The target is an LptE family protein from Spirosomataceae.

Target sequence: MIIISCTLITGCKIYSFTGTTLSSELKTITIQNVVMGTAGGPANLTLTFTEKLKEYYQRNTSLKLKPNDADLLLESTIVGYELTPVSATSSDKAALNRLTIRVEVRFVNAKNEEENFEKEFSFYQDFPQEQTLSQVEGSLVPKIIDQLVLNIFTDTAAQW

Starting minibinder sequence: SDEEVEKVKNPEAREVMKRIVGKKLEDIDPDEVEREIKELKKKVSKEDFKEFMRAFYDWAKRMRDEFPGDQELQEKWTRLMDILLSFRKEMQQ

Backbone model:
Amino acid sequence: MIIISCTLITGCKIYSFTGTTLSSELKTITIQNVVMGTAGGPANLTLTFTEKLKEYYQRNTSLKLKPNDADLLLESTIVGYELTPVSATSSDKAALNRLTIRVEVRFVNAKNEEENFEKEFSFYQDFPQEQTLSQVEGSLVPKIIDQLVLNIFTDTAAQW
Amino acid sequence: SDEEVEKVKNPEAREVMKRIVGKKLEDIDPDEVEREIKELKKKVSKEDFKEFMRAFYDWAKRMRDEFPGDQELQEKWTRLMDILLSFRKEMQQ
């Protein structure tokens, strides 16, 4: 009697490769408060980041926010807030400084563990070296956060 | 040169994608891309349009990640991604 062993093989389905089917089953998300894992940045950095994440997911999906036990979980930790010089390799360009924010993201799909990941997202804005970070931080940090939020969203909830 | 183009099997959709991805990044106009995608949506099946959008979205995301560029190019990527996400939302009603 060999028939029994064949029935067990059919238990591994690959239907999860259809992003549309999985997206229609997902209704709720938990977005944990962003955690500060390094020094630097304005005092409200994690609050601003958290609020922008929640707003973006609410605006661009039909997902409902829950404090816990959601279909999706998003955990974010800021792991870098770095100011580095950018060499002026063109004779006509002013020297620049680069503000970079790095965030480590853990994403969990309770309905499909194959979509789980941990990934670092990074984005930057350049500004003239004649300006100090304190002069530009209020305008640059929100721009960097907006791009990080978009990048995180496109890897998590914007499957086609 | 781009793997994403090869995933688009519908000939009309593939030609649209080739035309857009073949431009220099600085020459891509997100509003023109939006108009081209709207016209393509009218001309192909829903399944072929979804195939195109998946491939184009993957290409755009990869290029943004690999070539974020200066502030002007970064704003262009933001606009382009917002357009694509708007189509995705529309198709998921």

All structures and binding outcomes here are predictions from modeled complexes, not measurements.

The first variant, R54V/R88V, replaced two binder arginines that lay against the target's Trp160. Arg54 also hydrogen-bonded to that residue's backbone, and Arg88 to the backbone of the target's Ala157 and Gln159. Predicted affinity was lower than for the starting design. No reliable pose emerged, but valine is probably too short to cover the tryptophan and has no side-chain hydrogen-bond donor.

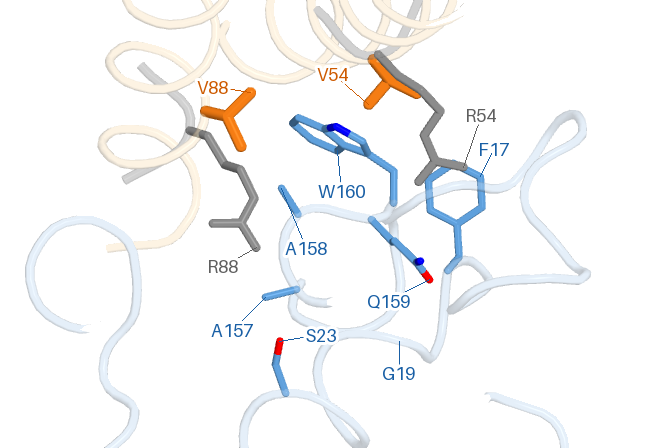
R88V and R54V near Ala157, Gln159 and Trp160, with old side chains gray, new ones orange and target residues blue. Throughout, dashed lines are the polar contacts of just the one model drawn; a bond that most other predictions lack is treated as absent in the text.

R64H/R88S changed Arg88 together with binder Arg64, which hydrogen-bonded to the target's Asn151 and Thr154. This variant was predicted to bind worse, and its placement was uncertain. Both replacements are polar but may lack arginine's reach.

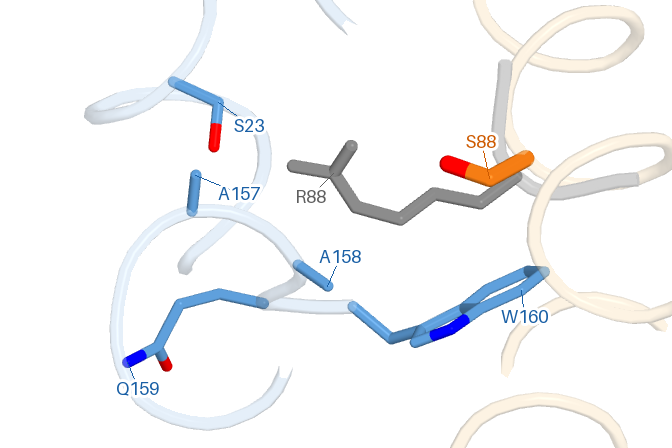
R88S, overlaid on the earlier pose, beside target residues Ala157 to Trp160.

R54Y/Y57N/R88K/Q92T altered both arginines at the target's Trp160, along with binder Gln92, which had no steady contact, and Tyr57, which bonded to the target's Thr154 backbone and rested on Ala158 and Trp160. Computed binding was about unchanged, so the starting design was kept. Binder Asn57 only grazed the target, but Tyr54 covered Trp160 and Lys88 kept the bond to the Gln159 backbone. Lysine's long, charged chain apparently did part of arginine's job.

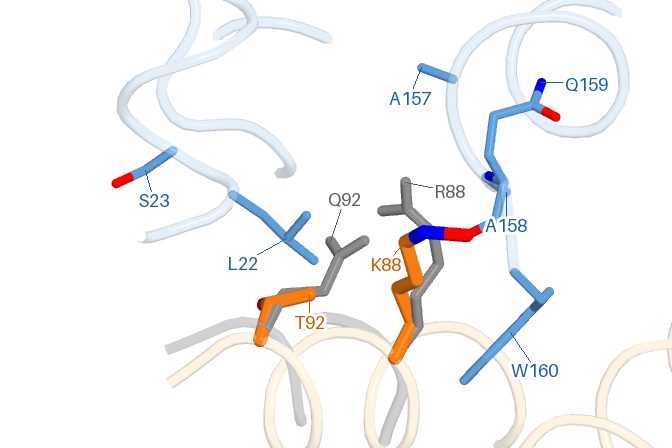
R88K and Q92T with target residues Ala157 to Trp160.

In D65N/Q74L/L84R/F87L, binder Asp65 had no regular partner, Gln74 lay against the target's Phe123, and Leu84 and Phe87 brushed the target's Trp160. The calculation disfavored the combination and gave no dependable structure. A charge at binder position 84 may suit the nearby nonpolar surface poorly, though any of the mutations could be responsible.

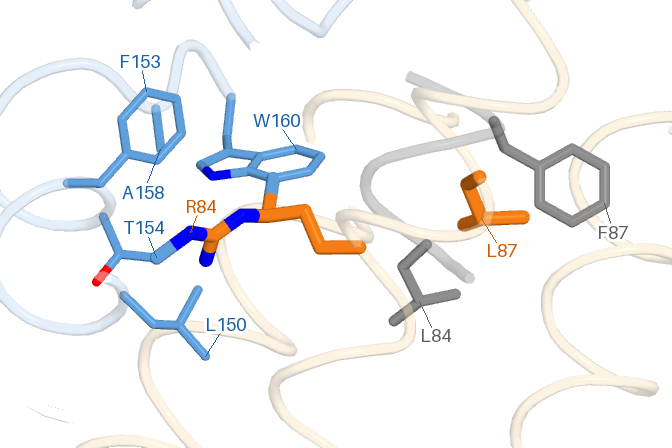
L84R and F87L near the target's Leu150, Phe153 and Trp160.

Y57D/K61Y/L84I/L85Y revisited binder Tyr57 and Leu84. It also replaced Lys61, which formed a salt bridge with the target's Asp155, and Leu85, which sat on the target's Phe153. Predicted binding was weaker, with no trustworthy pose. Removing a positive charge and adding a negative one near the target's Asp155 is a plausible cause.

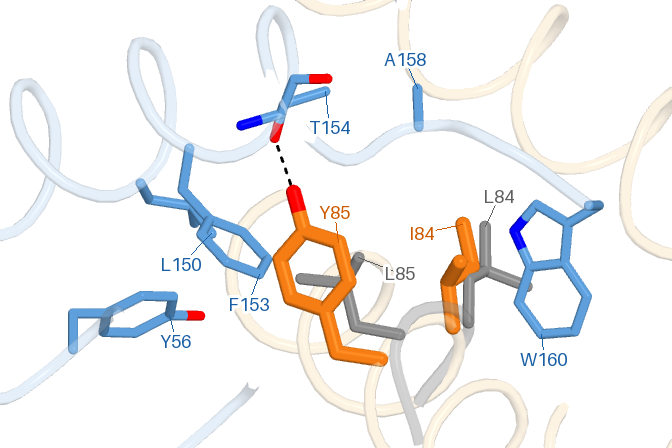
L85Y and L84I with the target's Tyr56, Phe153 and Trp160.

M53W/R88Y put aromatic rings in place of binder Met53 and Arg88, both of which touched the target's Trp160. Predicted affinity hardly moved, and the variant was not retained. In a shifted pose, binder Trp53 met the target's Thr154 and Trp160, while Tyr88 met Phe153 and Trp160. The added packing may have offset the loss of arginine's hydrogen bonds.

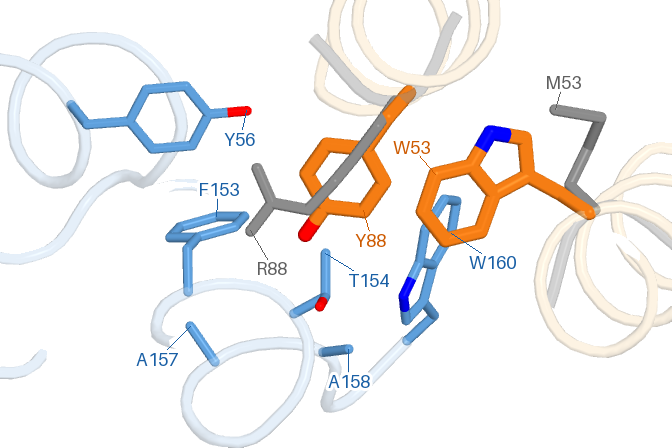
R88Y and M53W near the target's Phe153, Thr154 and Trp160, with the old binder overlaid on the new pose.

R64S/L84T shortened binder Arg64, the partner of the target's Asn151 and Thr154, and Leu84, at the edge of the target's Trp160. Computed binding went down. The complex could not be modeled with confidence, but such small side chains would probably fall short of these partners.

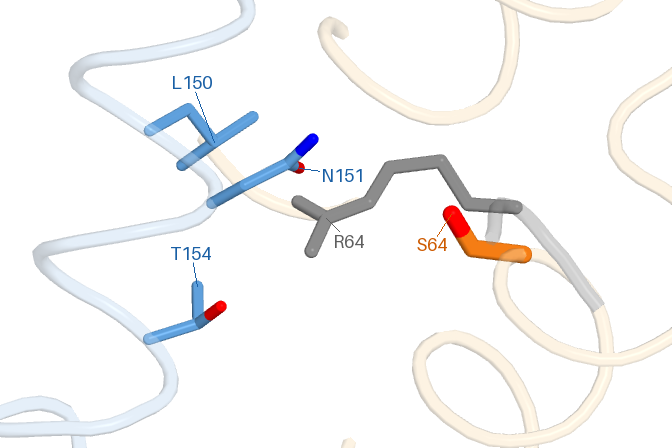
R64S opposite the target's Leu150, Asn151 and Thr154.

Q71H/L84Y changed two binder residues with only glancing contacts, Gln71 at the target's Gln125 and Leu84 at its Trp160. The variant was predicted to bind better and became the best design so far. Binder Tyr84 lay against the target's Ala158 and Trp160 and hydrogen-bonded to the Ala158 backbone, whereas His71 only skimmed the target's Lys143. The pose also shifted, bringing binder Lys50 onto the target's Trp160 and binder Trp77 onto its Leu150. Tyrosine, offering both a ring and a hydroxyl, was the likelier contributor, although neither mutation was tested alone.

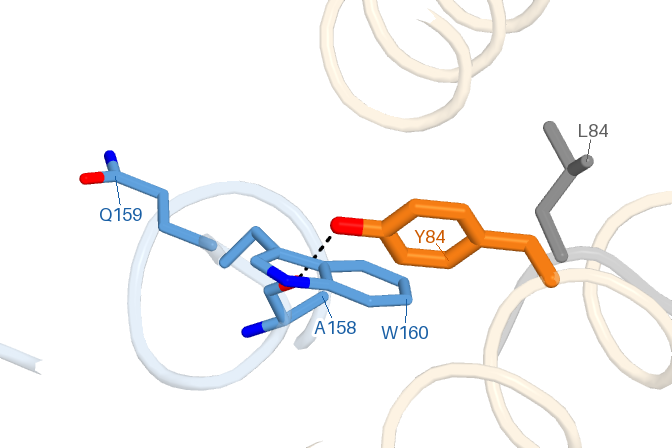
L84Y with the target's Ala158, Gln159 and Trp160.

R64N/Y84F, made on that design, removed the hydroxyl of binder Tyr84 and replaced Arg64, which now formed a salt bridge with the target's Asp155. Predicted affinity fell, and no clear pose was found. Losing the salt bridge, the tyrosine's backbone bond or both could account for this.

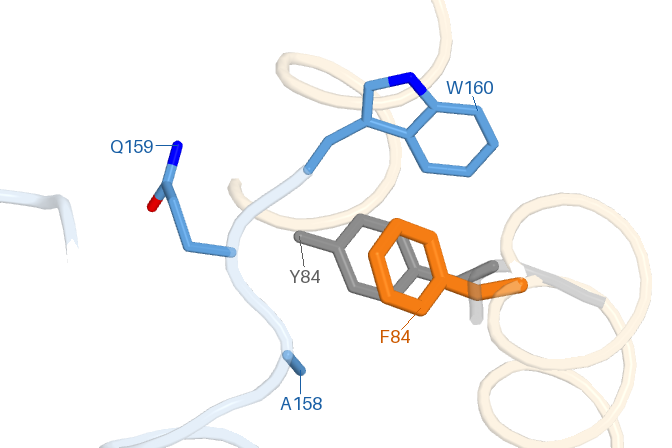
Y84F beside the target's Ala158, Gln159 and Trp160.

K61F/R64Y/M81K/R88I replaced binder Lys61 and Arg64 near the target's Asp155, Met81 on its Thr154, and Arg88, which bonded to its backbone from Ala157 to Gln159. Computed binding dropped sharply, leaving no credible pose. The variant probably gave up important polar contacts while putting a charge where methionine had packed.

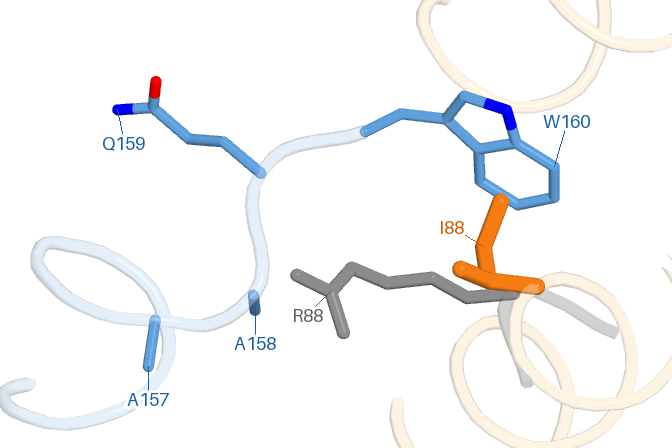
R88I, overlaid on the earlier pose, with target residues Ala157 to Trp160.

T78A/M91F changed binder Thr78, by then in slight contact with the target's Leu150, and Met91, which leaned on its Trp160. Predicted binding was much stronger, making this the best design so far. Binder Phe91 packed against the tryptophan and Phe49 joined it, while Ala78 made only light contact with the target's Gln147 and Leu150. A fuller aromatic enclosure of the tryptophan is a reasonable explanation, but the smaller residue at 78 may also have helped the helix settle.

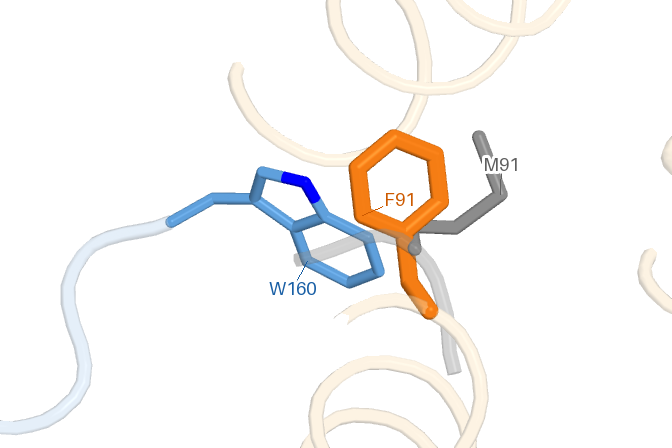
M91F next to the target's Trp160.

F49I/R64E altered binder Phe49, newly on the target's Trp160, and Arg64, which paired with the target's Asp155 but also lay near its positively charged Lys119. Predicted affinity was far lower than for the best design so far. Binder Ile49 lost steady contact, and Glu64 bonded to the target's Asn151 without a salt bridge. Binder His71 also left the target's Phe123 and Tyr124, which it had come to rest on. Any relief of repulsion from the target's Lys119 was apparently outweighed by these losses.

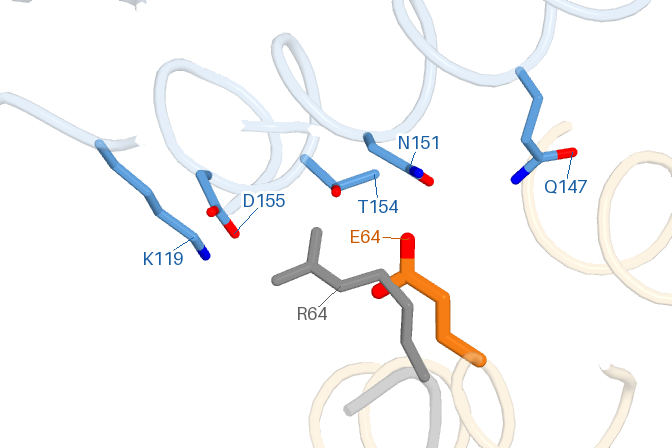
R64E among the target's Lys119, Asn151 and Asp155.

R88I/F91L replaced two binder residues on the target's Trp160, of which Arg88 also bonded to the backbone of the target's Asn60 and Ala157 to Gln159. The calculation strongly disfavored this variant. Neither new side chain held a steady contact, and binder Phe49 and Met53 came off the tryptophan too. The residues around it seemed to depend on one another.

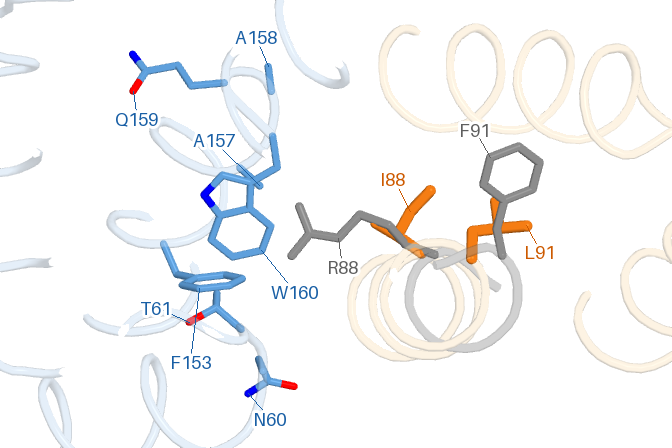
R88I and F91L near the target's Asn60, Ala158 and Trp160.

R64L/R88F exchanged the binder arginines at the target's Asp155 and its Ala157 to Gln159 backbone for nonpolar residues. It was predicted to bind much worse. The binder moved, with Leu64 on the target's Phe123 and Phe88 on its Thr21, Ala158 and Trp160. This packing evidently did not replace the polar contacts. Since tyrosine at 88 had been tolerated in another setting, losing Arg64 as well may have been decisive.

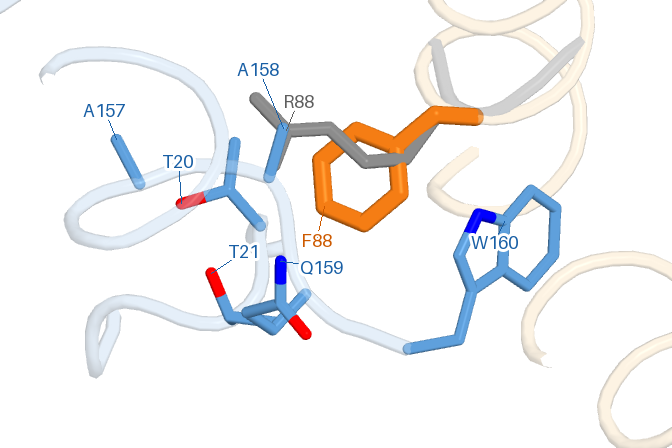
R88F with the target's Thr21, Ala158 and Trp160, with the old binder overlaid on the new pose.

K50H/Y57K changed binder Lys50, on the target's Trp160, and Tyr57, which bonded to the target's Thr154 backbone and touched Ala158 and Gln159. Computed binding went down steeply. Binder His50 kept its packing and added a hydrogen bond to the tryptophan, but Lys57 touched only Ala158, and Arg88 lost its bond to that residue's backbone. A charge at 57 may have disturbed this region, though the contacts do not fully explain the size of the drop.

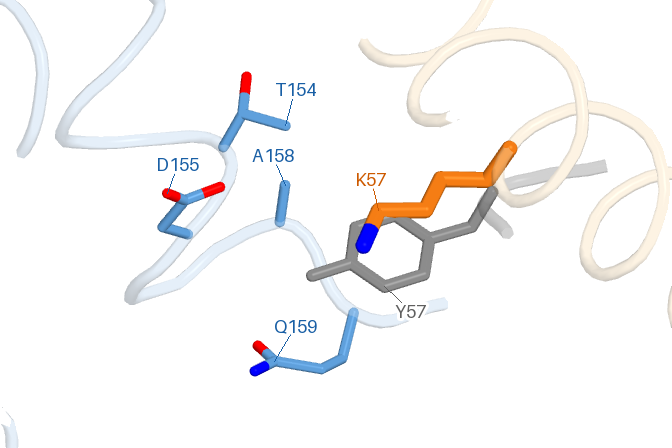
Y57K near the target's Thr154, Ala158 and Gln159.

E36L/H71P/W77F/Y84D involved binder Glu36, which had no steady contact, and three interface residues. His71 lay along the target's Phe123 to Gln125, Trp77 covered its Leu150, Asn151 and Thr154, and Tyr84 engaged its Ala158 and Trp160. Predicted binding was far weaker, and the pose was unresolved. Proline can disrupt a helix and aspartate cannot supply tyrosine's ring packing, so several causes were possible.

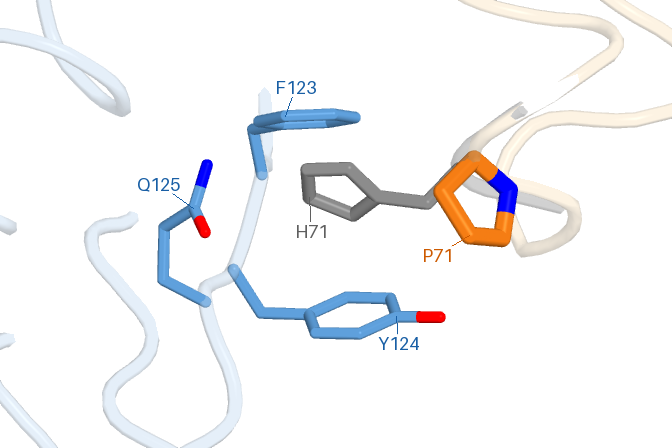
H71P, overlaid on the earlier pose, beside the target's Phe123, Tyr124 and Gln125.

In E26K/Y57L/G69D/I83V, binder Glu26 and Ile83 had no lasting target contact, Tyr57 sat at the target's Thr154, Ala158 and Gln159, and the backbone of loop residue Gly69 bonded to the target's Tyr124. Predicted affinity was higher, and all four mutations were kept. Binder Asp69 preserved that bond and added a salt bridge to the target's Arg98, the most evident candidate for the gain. Binder Leu57 touched only the target's Ala158, suggesting that tyrosine's hydrogen bond was dispensable, while Lys26 and Val83 made no steady contact.

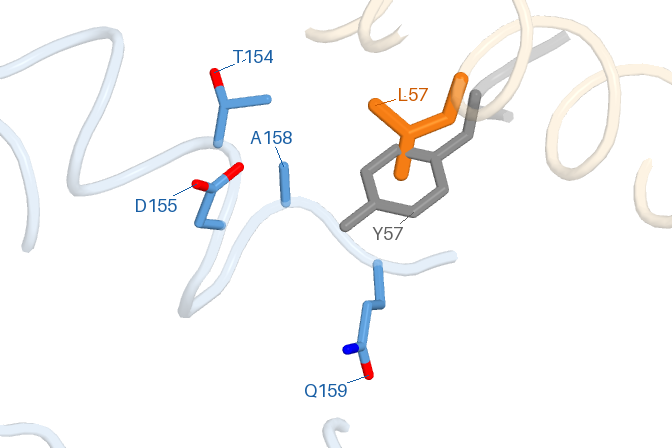
Y57L with the target's Thr154, Ala158 and Gln159.

That variant was the best overall. It combined Q71H/L84Y, T78A/M91F and E26K/Y57L/G69D/I83V, had a confidently modeled interface and was predicted to bind far better than the starting design.

Final sequence: SDEEVEKVKNPEAREVMKRIVGKKLKDIDPDEVEREIKELKKKVSKEDFKEFMRAFLDWAKRMRDEFPDDHELQEKWARLMDVYLSFRKEFQQ

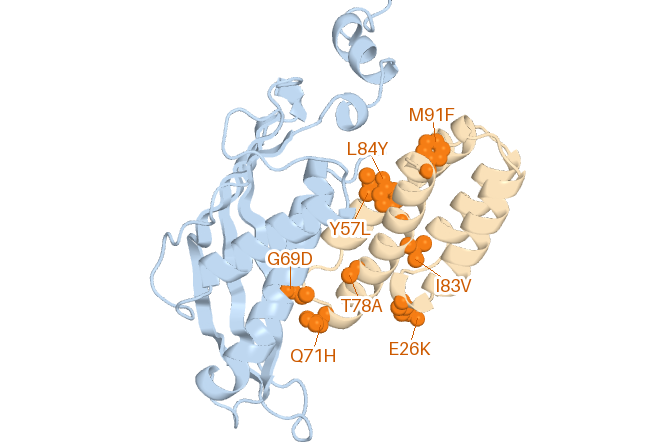
The whole final complex, with the target pale blue, the binder pale orange and side chains that differ from the start as orange spheres.

The predictions favored a binder that surrounded the target's terminal Trp160 with aromatic and long side chains: Phe49, Lys50, Met53, Tyr84, Phe87, Arg88 and Phe91. Binder Tyr84 and Arg88 also hydrogen-bonded to the neighboring target backbone. Lysine or tyrosine at 88 was tolerated in particular early combinations, whereas every variant with valine, serine, isoleucine or phenylalanine there had lower predicted affinity.

Along the target's helices, the modeled interface favored bulky nonpolar residues, with binder Trp77 and Met81 on Leu150 and Thr154, and binder Leu85 on Tyr56 and Phe153. It also favored binder Arg64 opposite the target's Asp155, since every variant replacing it was predicted to bind worse. At the target's strands, the best design placed His71 and Gln74 on Phe123 and an acidic residue at 69 opposite Arg98.

The calculations argued against shrinking the binder's aromatic residues around the target's Trp160, and against a charge at binder position 57 or 84. Because every variant carried several mutations, these preferences for individual positions remained inferences.